Interface mutations in a minibinder for 5-hydroxyisourate hydrolase

The binder covers a patch of strands and loops on 5-hydroxyisourate hydrolase, formed mainly by a short, largely hydrophobic segment early in the chain and by the C-terminal stretch. It is a 92-residue minibinder with three helices. All structures are modeled, and the effects on binding are estimates that have not been tested by experiment.

Target sequence: MSTFRLQQLKGHISPENKITTMASLESPLTTHVLNVAMGVPASNVTLRLYRQDPSSKTWQLLNTGITNADGRYPGLITKELFTAGVYKLHFETAQYWASLGDTSFYPYVEIVFTINDPGQKYHVPLLLSRFSYSTYRGS

Starting binder sequence: HLRRVFRGMLDFLREFQRDQAEQKARTEAKRAAAEAAGEEVEESADDFNEAEYQATLAQFKQMFLGEFQHGFGLSPARAERLWRRLERLLAQ

In silico complex, binder last:
């Protein structure tokens, strides 16, 4: 546990705000978008998280937002909603590149992955360039 | 600008290596526990796999080489030298 997390737990937040803040900011699933061409976090990237219905195979939208200045999106999903299943992260990467005056070969990027144990933490970052992307599973 | 791209990729790959080392340790602990109990190891898609790790690292290398060759106009040889420098830093 980082020193930052420890400091927040030591009561710099009121009890009511502390519980609400910790619950809304903690996510068992995280992502991080890096702009490789510039060596900076990719801020203001629109993303959407879906879970697949196992019977119909359709995608159910669970959350949407934009990456912050660090290229992250805190509170992507709550533990209550995070169940075993197939998930998809959709990133509007062409919009991101266009906002920088650039073009991208990919109109968007989707990362589809399976969660077997929702009690664990998962990190699914996106390393992004105009002509390629990469990801991995971390924690 | 070139140093920023190098440093950004270095930081990303350090995070990747830490995540992979943790996965490897969990996989090894699982196998050691099963062996000590006289049980068969239950394989999982989450288990560390050296071949998958190397394939993923090779993909990151190709992105790195592409950015320095096409973004900064470096020769393939110079981009490869930068990659070797990054590898040395990752080993620390």
């Amino acid at each position: 546990m980082s020193t930052f997390r420890l400091q927040q737990l030591k009561g710099h937040i009121s009890p009511e705000n502390k519980i609400t803040t910790m619950a809304s900011l903690e996510s068992p699933l995280t992502t991080h978008v890096l702009n490789v061409a510039m060596g900076v976090p990719a801020s203001n990237v629109t993303l959407r998280l879906y879970r697949q219905d196992p019977s119909s195979k359709t995608w159910q939208l669970l959350n949407t937002g934009i990456t912050n200045a660090d290229g992250r999106y805190p509170g992507l999903i709550t533990k209550e909603l995070f169940t075993a299943g197939v998930y998809k992260l959709h990133f509007e990467t062409a919009q991101y590149w266009a906002s920088l005056g650039d073009t991208s070969f990919y109109p968007y990027v989707e990362i589809v992955f399976t969660i077997n144990d929702p009690g664990q933490k998962y990190h699914v970052p996106l390393l992004l360039s105009r002509f390629s992307y990469s990801t991995y599973r971390g924690s | 600008h070139l140093r920023r791209v190098f440093r950004g990729m270095l930081d990303f790959l350090r995070e990747f290596q830490r995540d992979q080392a943790e996965q490897k340790a969990r996989t090894e602990a699982k196998r050691a526990a099963a062996e000590a109990a006289g049980e068969e190891v239950e394989e999982s898609a989450d288990d560390f796999n050296e071949a998958e790790y190397q394939a993923t690292l090779a993909q990151f290398k190709q992105m790195f080489l592409g950015e320095f060759q096409h973004g900064f106009g470096l020769s393939p040889a110079r981009a490869e030298r930068l990659w070797r420098r990054l590898e040395r830093l990752l080993a620390q």

Helices 1 and 2 lie across target Leu34, Val36, Leu127 and Tyr136, and the loop between them reaches target Arg137. Residues belong to the binder unless assigned to the target. Each mutant is built from and compared with the template, the best design up to that point.

(1) Arg3Leu + Arg4Glu + Asp19Lys + Arg85Leu alters four charged residues. Arg4 rests against target Gly39 and Val40, Asp19 hydrogen-bonds to target Tyr136, and Arg3 and Arg85 have no stable target contact. Evaluated together, the mutations are predicted to hurt binding. The mutant cannot be placed reliably on the target. The charge reversals at the interface are plausible causes, but neither is isolated.

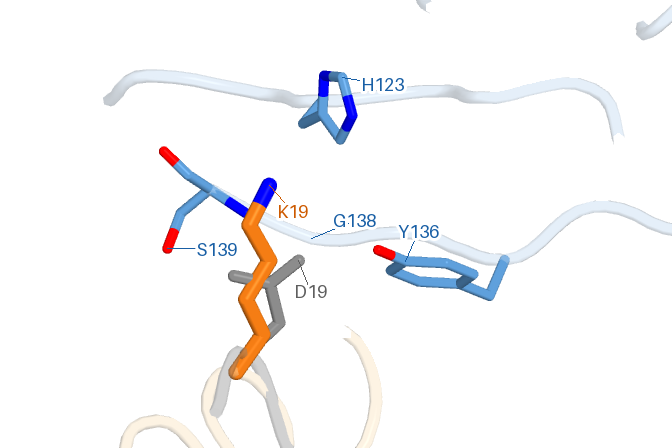
Asp19Lys laid onto the template's pose, with the old side chain in gray, the new one in orange, and target His123, Tyr136, Gly138 and Ser139 in blue. Only one of the repeated predictions is pictured each time, with dashes for its possible hydrogen bonds; a bond that most other predictions lack is treated as absent in the text.

(2) Met9Arg + Gln59Phe + Met63Tyr + Glu67Asn replaces both methionines that cover target Val36 and Leu127. Gln59 grazes target Ser134, and Glu67 lies against target Val36 and Ala37. When the set is modeled, the complex is strongly destabilized, and no dependable binding arrangement emerges. A charge at position 9 or a rigid ring at 63 may suit this hydrophobic surface less well than flexible methionine.

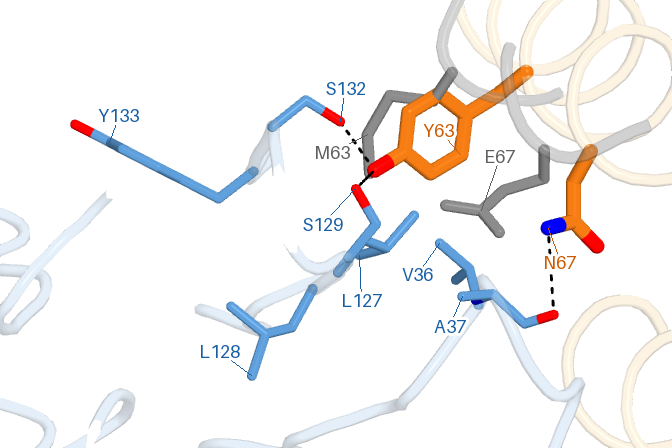
Met63Tyr and Glu67Asn with target Val36, Ala37, Leu127, Leu128 and Tyr133.

(3) Gln59Arg changes only the helix 2 glutamine that grazes target Ser134. The computed verdict is that it strongly stabilizes binding. Arg59 hydrogen-bonds to target Ser134 and to the backbone of target Thr135. Its longer side chain, tipped with hydrogen-bond donors, probably reaches acceptors that glutamine engages poorly. This mutant becomes the template.

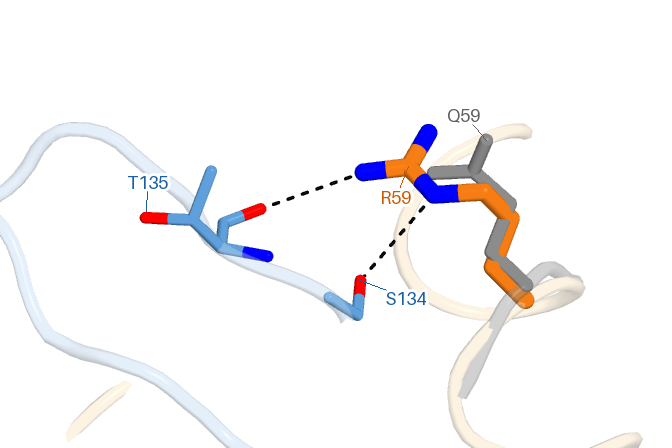
Gln59Arg with target Ser134 and Thr135.

(4) Gly66Gln adds a side chain at a helix 2 position with no stable target contact. With the binder so modified, predicted affinity holds steady. Gln66 only brushes target Ser132, apparently too lightly to matter, and the template keeps glycine.

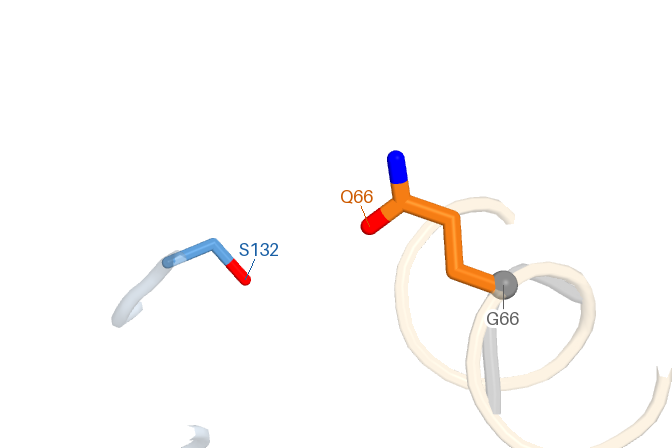
Gly66Gln with target Ser132.

(5) Arg4Ser + Glu15Thr + Phe60Ser + Glu67Lys spans both interface helices. Arg4 meets target Gly39 and Val40, Glu15 forms a salt bridge with target Arg72, Phe60 covers target Leu127, Ser134 and Tyr136, and Glu67 meets target Val36 and Ala37. The mutant is predicted to bind far worse, and its position on the target is uncertain. Losing the nonpolar surface of Phe60 may contribute, as may the charge reversal at 67.

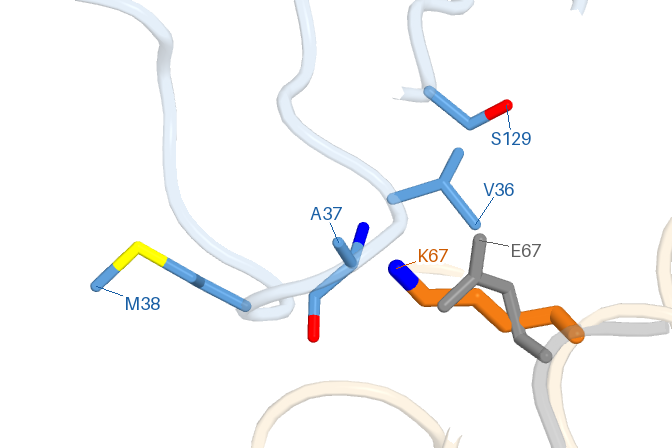
Glu67Lys laid onto the template's pose, with target Val36, Ala37, Met38 and Ser129.

(6) Ala21Glu places a charge at a helix 1 site that does not engage the target. What it produces in the model is essentially unaltered binding. Glu21 also finds no partner on the target, which likely explains the result, and it is not retained.

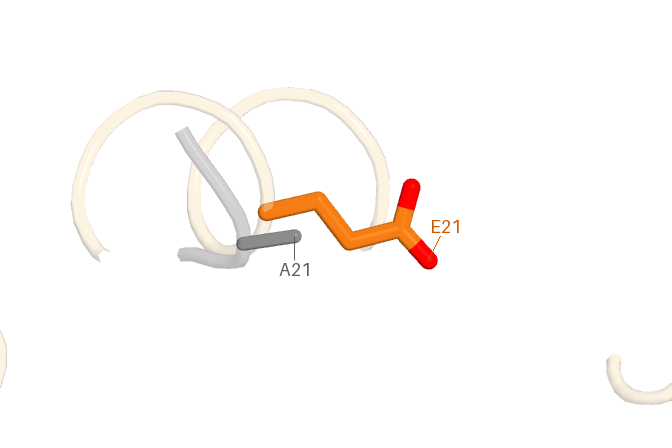
Ala21Glu, with no target residue near enough to draw.

(7) Arg85Glu reverses a charge on helix 3, outside the interface. On evaluation, it neither helps nor hurts predicted binding, and the template stands. Glu85 stays clear of the target, although Asp46 gains a backbone hydrogen bond to target Arg137. The arginine appears dispensable, which suggests that its loss is not what weakens mutant 1.

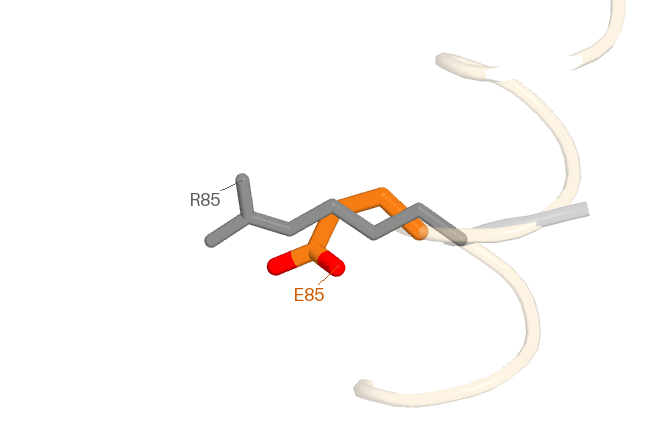
Arg85Glu, with no target residue in range.

(8) Ala51Glu changes a helix 2 residue that has no lasting contact with the target. When it is modeled, the complex is about as stable as before. The glutamate makes no lasting contact either, so its charge presumably matters little here. Alanine stays.

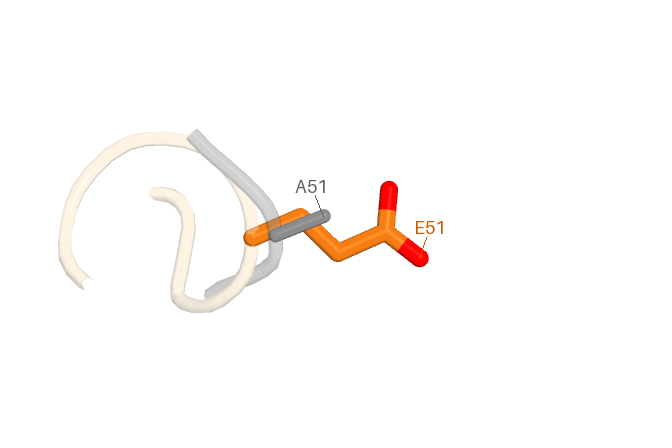
Ala51Glu, with no target residue close enough to show.

(9) Phe16Asp replaces the helix 1 ring that rests on target Tyr136. The change is computed to be strongly destabilizing for binding, and no well-defined complex results. A short, charged side chain cannot reproduce aromatic packing, and shielding it from water beside the tyrosine is probably costly.

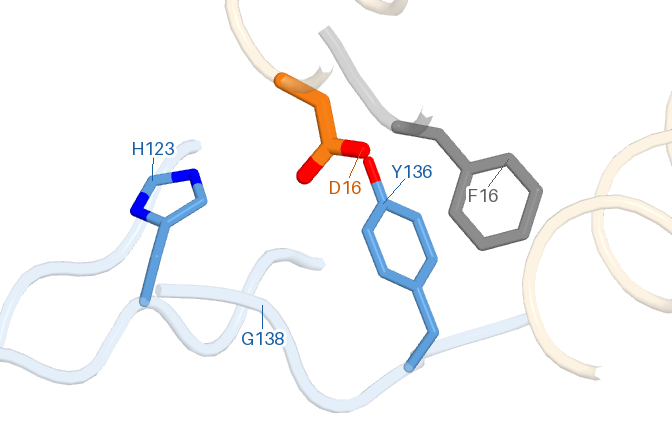
Phe16Asp with target His123, Tyr136 and Gly138.

(10) Leu86Phe enlarges a helix 3 residue that lies outside the interface. Through this mutation, predicted affinity falls. Phe86 does not engage the target, but contacts shift elsewhere: Phe64 gains packing against target Val36 and Leu127, while Arg4 leaves target Gly39 and Met9 leaves target Leu127. The larger ring may act indirectly, by changing how the binder's helices fit together.

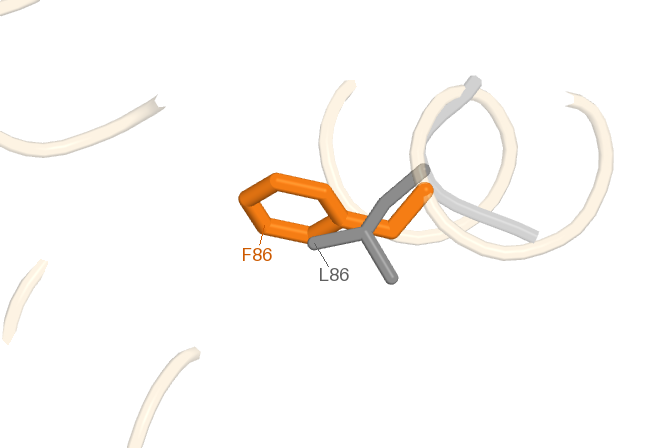
Leu86Phe, with no target residue near enough to draw.

(11) Asp19Gln lengthens and neutralizes the residue that hydrogen-bonds to target Tyr136 and lies against target Gly138. The mutant is expected to bind worse. Gln19 keeps the hydrogen bond, touches target His123 and bonds to the backbone of target Ser139. Elsewhere, Asp46 and Glu67 gain hydrogen bonds, whereas Glu22 loses its bond to target Ser139 and Arg59 its bond to target Ser134. These mixed changes do not clearly explain the decline.

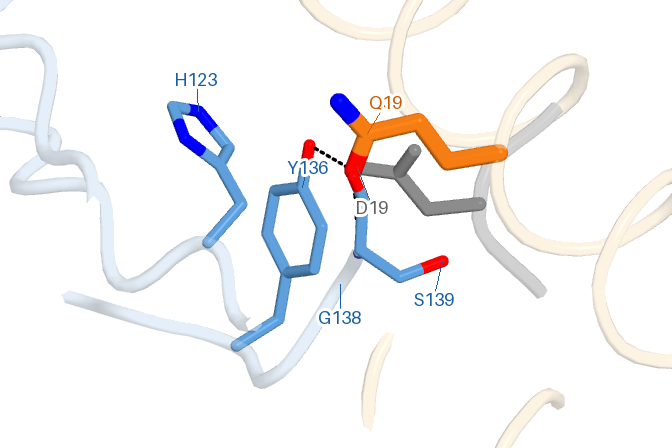
Asp19Gln with target His123, Tyr136, Gly138 and Ser139.

(12) Phe12Tyr adds a hydroxyl to the helix 1 ring seated among target Leu34, Pro125, Leu127 and Tyr136. The predicted result is much weaker binding. Tyr12 keeps the same neighbors, but Met9 loses its packing against target Leu127, Asp19 its packing against target Tyr136, and Glu22 its bond to target Ser139. Glu67 gains a bond to target Ser129. This largely nonpolar site probably accommodates the extra length and polarity poorly.

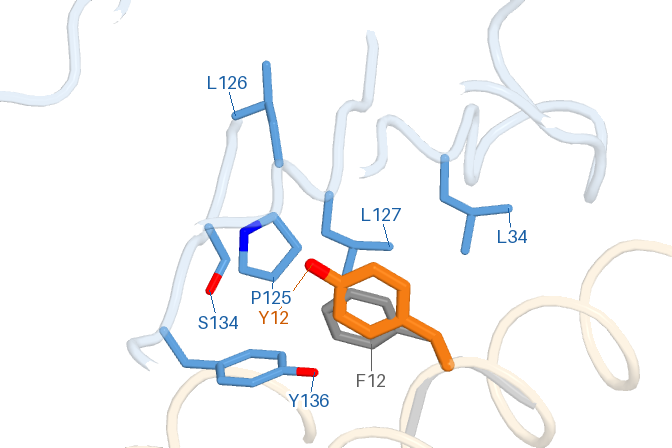
Phe12Tyr with target Leu34, Pro125, Leu127 and Tyr136.

(13) Phe16Glu substitutes a longer acid than aspartate for the ring against target Tyr136. In the computed evaluation it hurts binding severely, leaving no trustworthy placement of the binder. The similar results with both acids suggest that this position needs a nonpolar face, for which extra reach is no substitute.

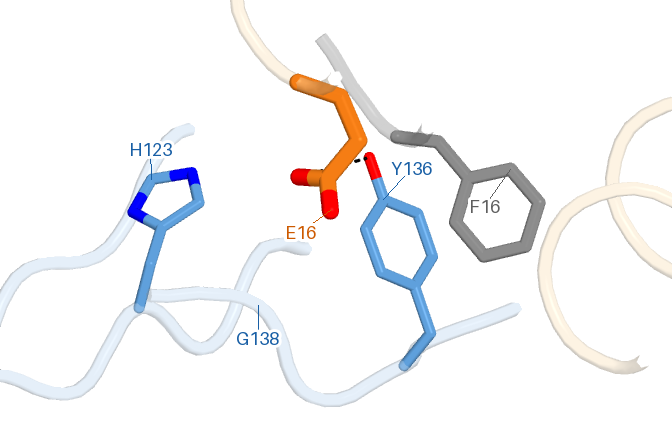
Phe16Glu with target His123, Tyr136 and Gly138.

(14) Phe12Val + Glu15Ala + Phe60Leu + Gly66Gln exchanges two rings that cover target Leu127 and Tyr136, removes the salt-bridge partner of target Arg72, and extends the noncontacting Gly66. When the set is modeled, the complex is greatly stabilized. Val12 packs against target Leu127, while Ala15 lightly touches target Tyr136, Leu60 target Leu127 and Ser134, and Gln66 target Ser132. In the loop, Ala45 gains a backbone hydrogen bond to target Arg137, and Asp46 bonds to and packs against target Tyr122. Some contacts disappear, including the Asp19 bond to target Tyr136. Smaller hydrophobic side chains may let the binder settle more favorably, but no single mutation can be credited. All four join Arg59 in the new template.

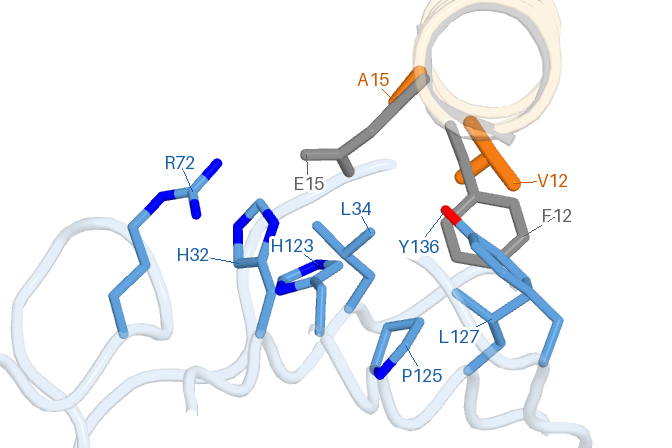
Phe12Val and Glu15Ala with target Leu34, Arg72, Pro125, Leu127 and Tyr136.

(15) Phe16Tyr + Gln20Arg + Leu60Ala + Glu67Lys alters both packing and polar contacts. Phe16 rests on target Tyr136, Gln20 bonds to the backbone of target Arg137, Leu60 skims target Leu127, and Glu67 now bonds to target Ser129. The modeled verdict is strong destabilization, with no reliable binding geometry. Like mutant 5, this one combines Lys67 with a very small residue at 60, so both features are suspect.

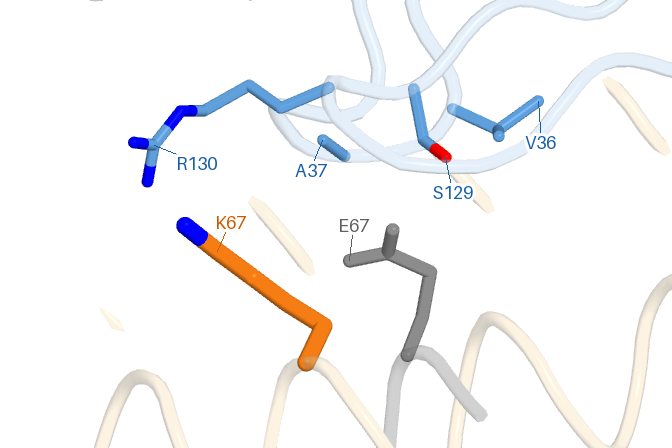
Glu67Lys with target Val36, Ala37, Ser129 and Arg130.

(16) Phe64Lys replaces a helix 2 ring that lies against target Val36. With this modification, predicted affinity falls sharply, and the model yields no credible docked arrangement. Lysine probably brings a charge into a place suited to hydrophobic packing.

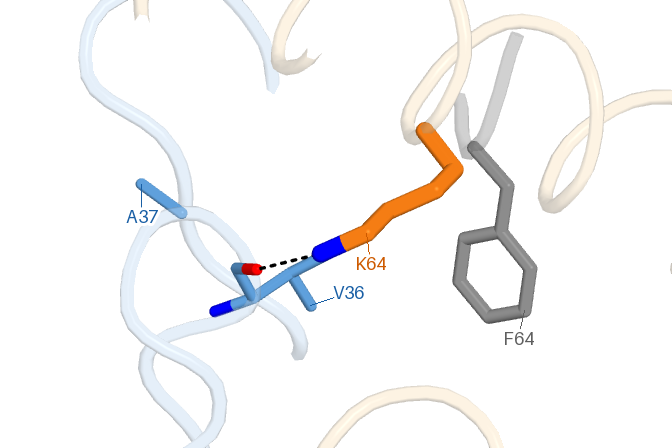
Phe64Lys with target Val36 and Ala37.

(17) Val5Ile + Phe16Tyr + Glu52Ala + Glu67Leu affects sites across the interface. Val5 touches target Met38, Phe16 touches target Tyr136, Glu52 forms a salt bridge with target Arg137, and Glu67 meets target Ala37 and Ser129. The mutant is predicted to bind far worse, and its contacts cannot be assigned with confidence. Losing the polar contacts of the glutamates may matter, as may Tyr16, which is shared with mutant 15.

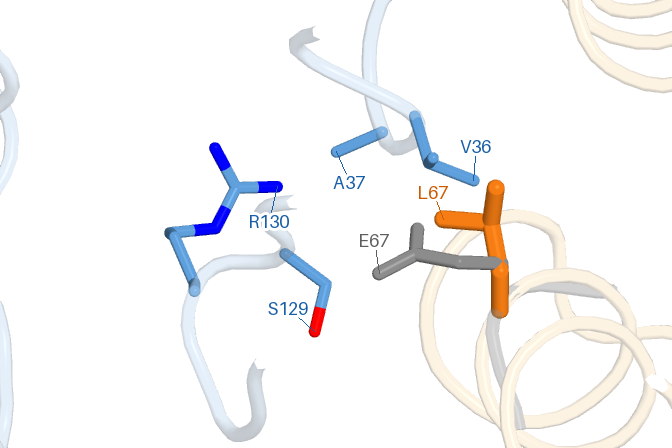
Glu67Leu laid onto the template's pose, with target Val36, Ala37, Ser129 and Arg130.

(18) Glu22Thr shortens a helix 1 residue that now only brushes target Ser139. It produces essentially unaltered binding in the model. Thr22 keeps the light contact, and Asp19 gains a backbone hydrogen bond to the same target serine. This peripheral site seems not to require a charge, but the template keeps glutamate.

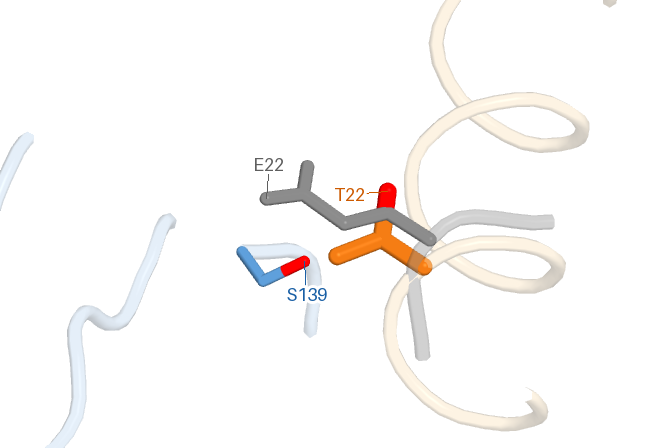
Glu22Thr with target Ser139.

(19) Phe64Met puts a flexible nonpolar chain in place of the ring against target Val36. On evaluation, it is predicted to hurt binding greatly. Met64 scarcely reaches that valine, while Arg4 loses contact with target Gly39 and Met63 with target Leu128. New contacts from Val12 to target Leu34 and from Asp19 to target Tyr136 evidently do not compensate. Together with Phe64Lys, this suggests that the ring's bulk and shape matter beyond hydrophobicity alone.

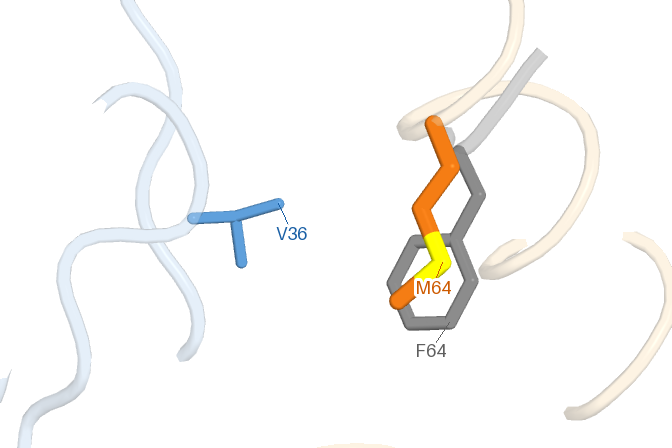
Phe64Met with target Val36.

The best design overall is mutant 14, which differs from the start by Phe12Val + Glu15Ala + Gln59Arg + Phe60Leu + Gly66Gln. It is predicted to bind far better than the starting design, and its interface is modeled with confidence.

Final binder sequence: HLRRVFRGMLDVLRAFQRDQAEQKARTEAKRAAAEAAGEEVEESADDFNEAEYQATLARLKQMFLQEFQHGFGLSPARAERLWRRLERLLAQ

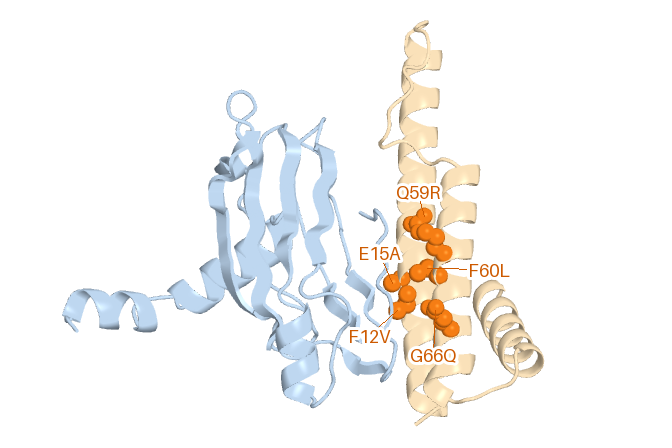
The whole final complex, with the target in pale blue, the binder in pale orange, and side chains that differ from the start as orange spheres.

The predictions favor a hydrophobic center, with Met9, Val12, Met63 and Phe64 covering the surface around target Val36 and Leu127, and Phe16 against target Tyr136. Single mutations support phenylalanine at 16 and 64. At 12 and 60, the smaller valine and leucine are favored, at least in combination with Ala15 and Gln66.

Around this center, the models favor polar partners for the target's C-terminal stretch. Arginine at 59, reaching the backbone of target Thr135, has the clearest support, and aspartate is preferred to glutamine at 19. Gln20, the Ala45 backbone and Glu52 engage target Arg137, Asp46 engages target Tyr122, and Glu67 engages target Ser129, although their individual contributions are untested.

The predictions argue against acids at 16, tyrosine at 12, lysine or methionine at 64, and phenylalanine at 86, even though that site is outside the interface. Replacing Glu67 or reducing position 60 to serine or alanine is also disfavored, but only on the evidence of combined mutations. Glutamate at the noncontacting positions 21, 51 and 85 offers no predicted gain.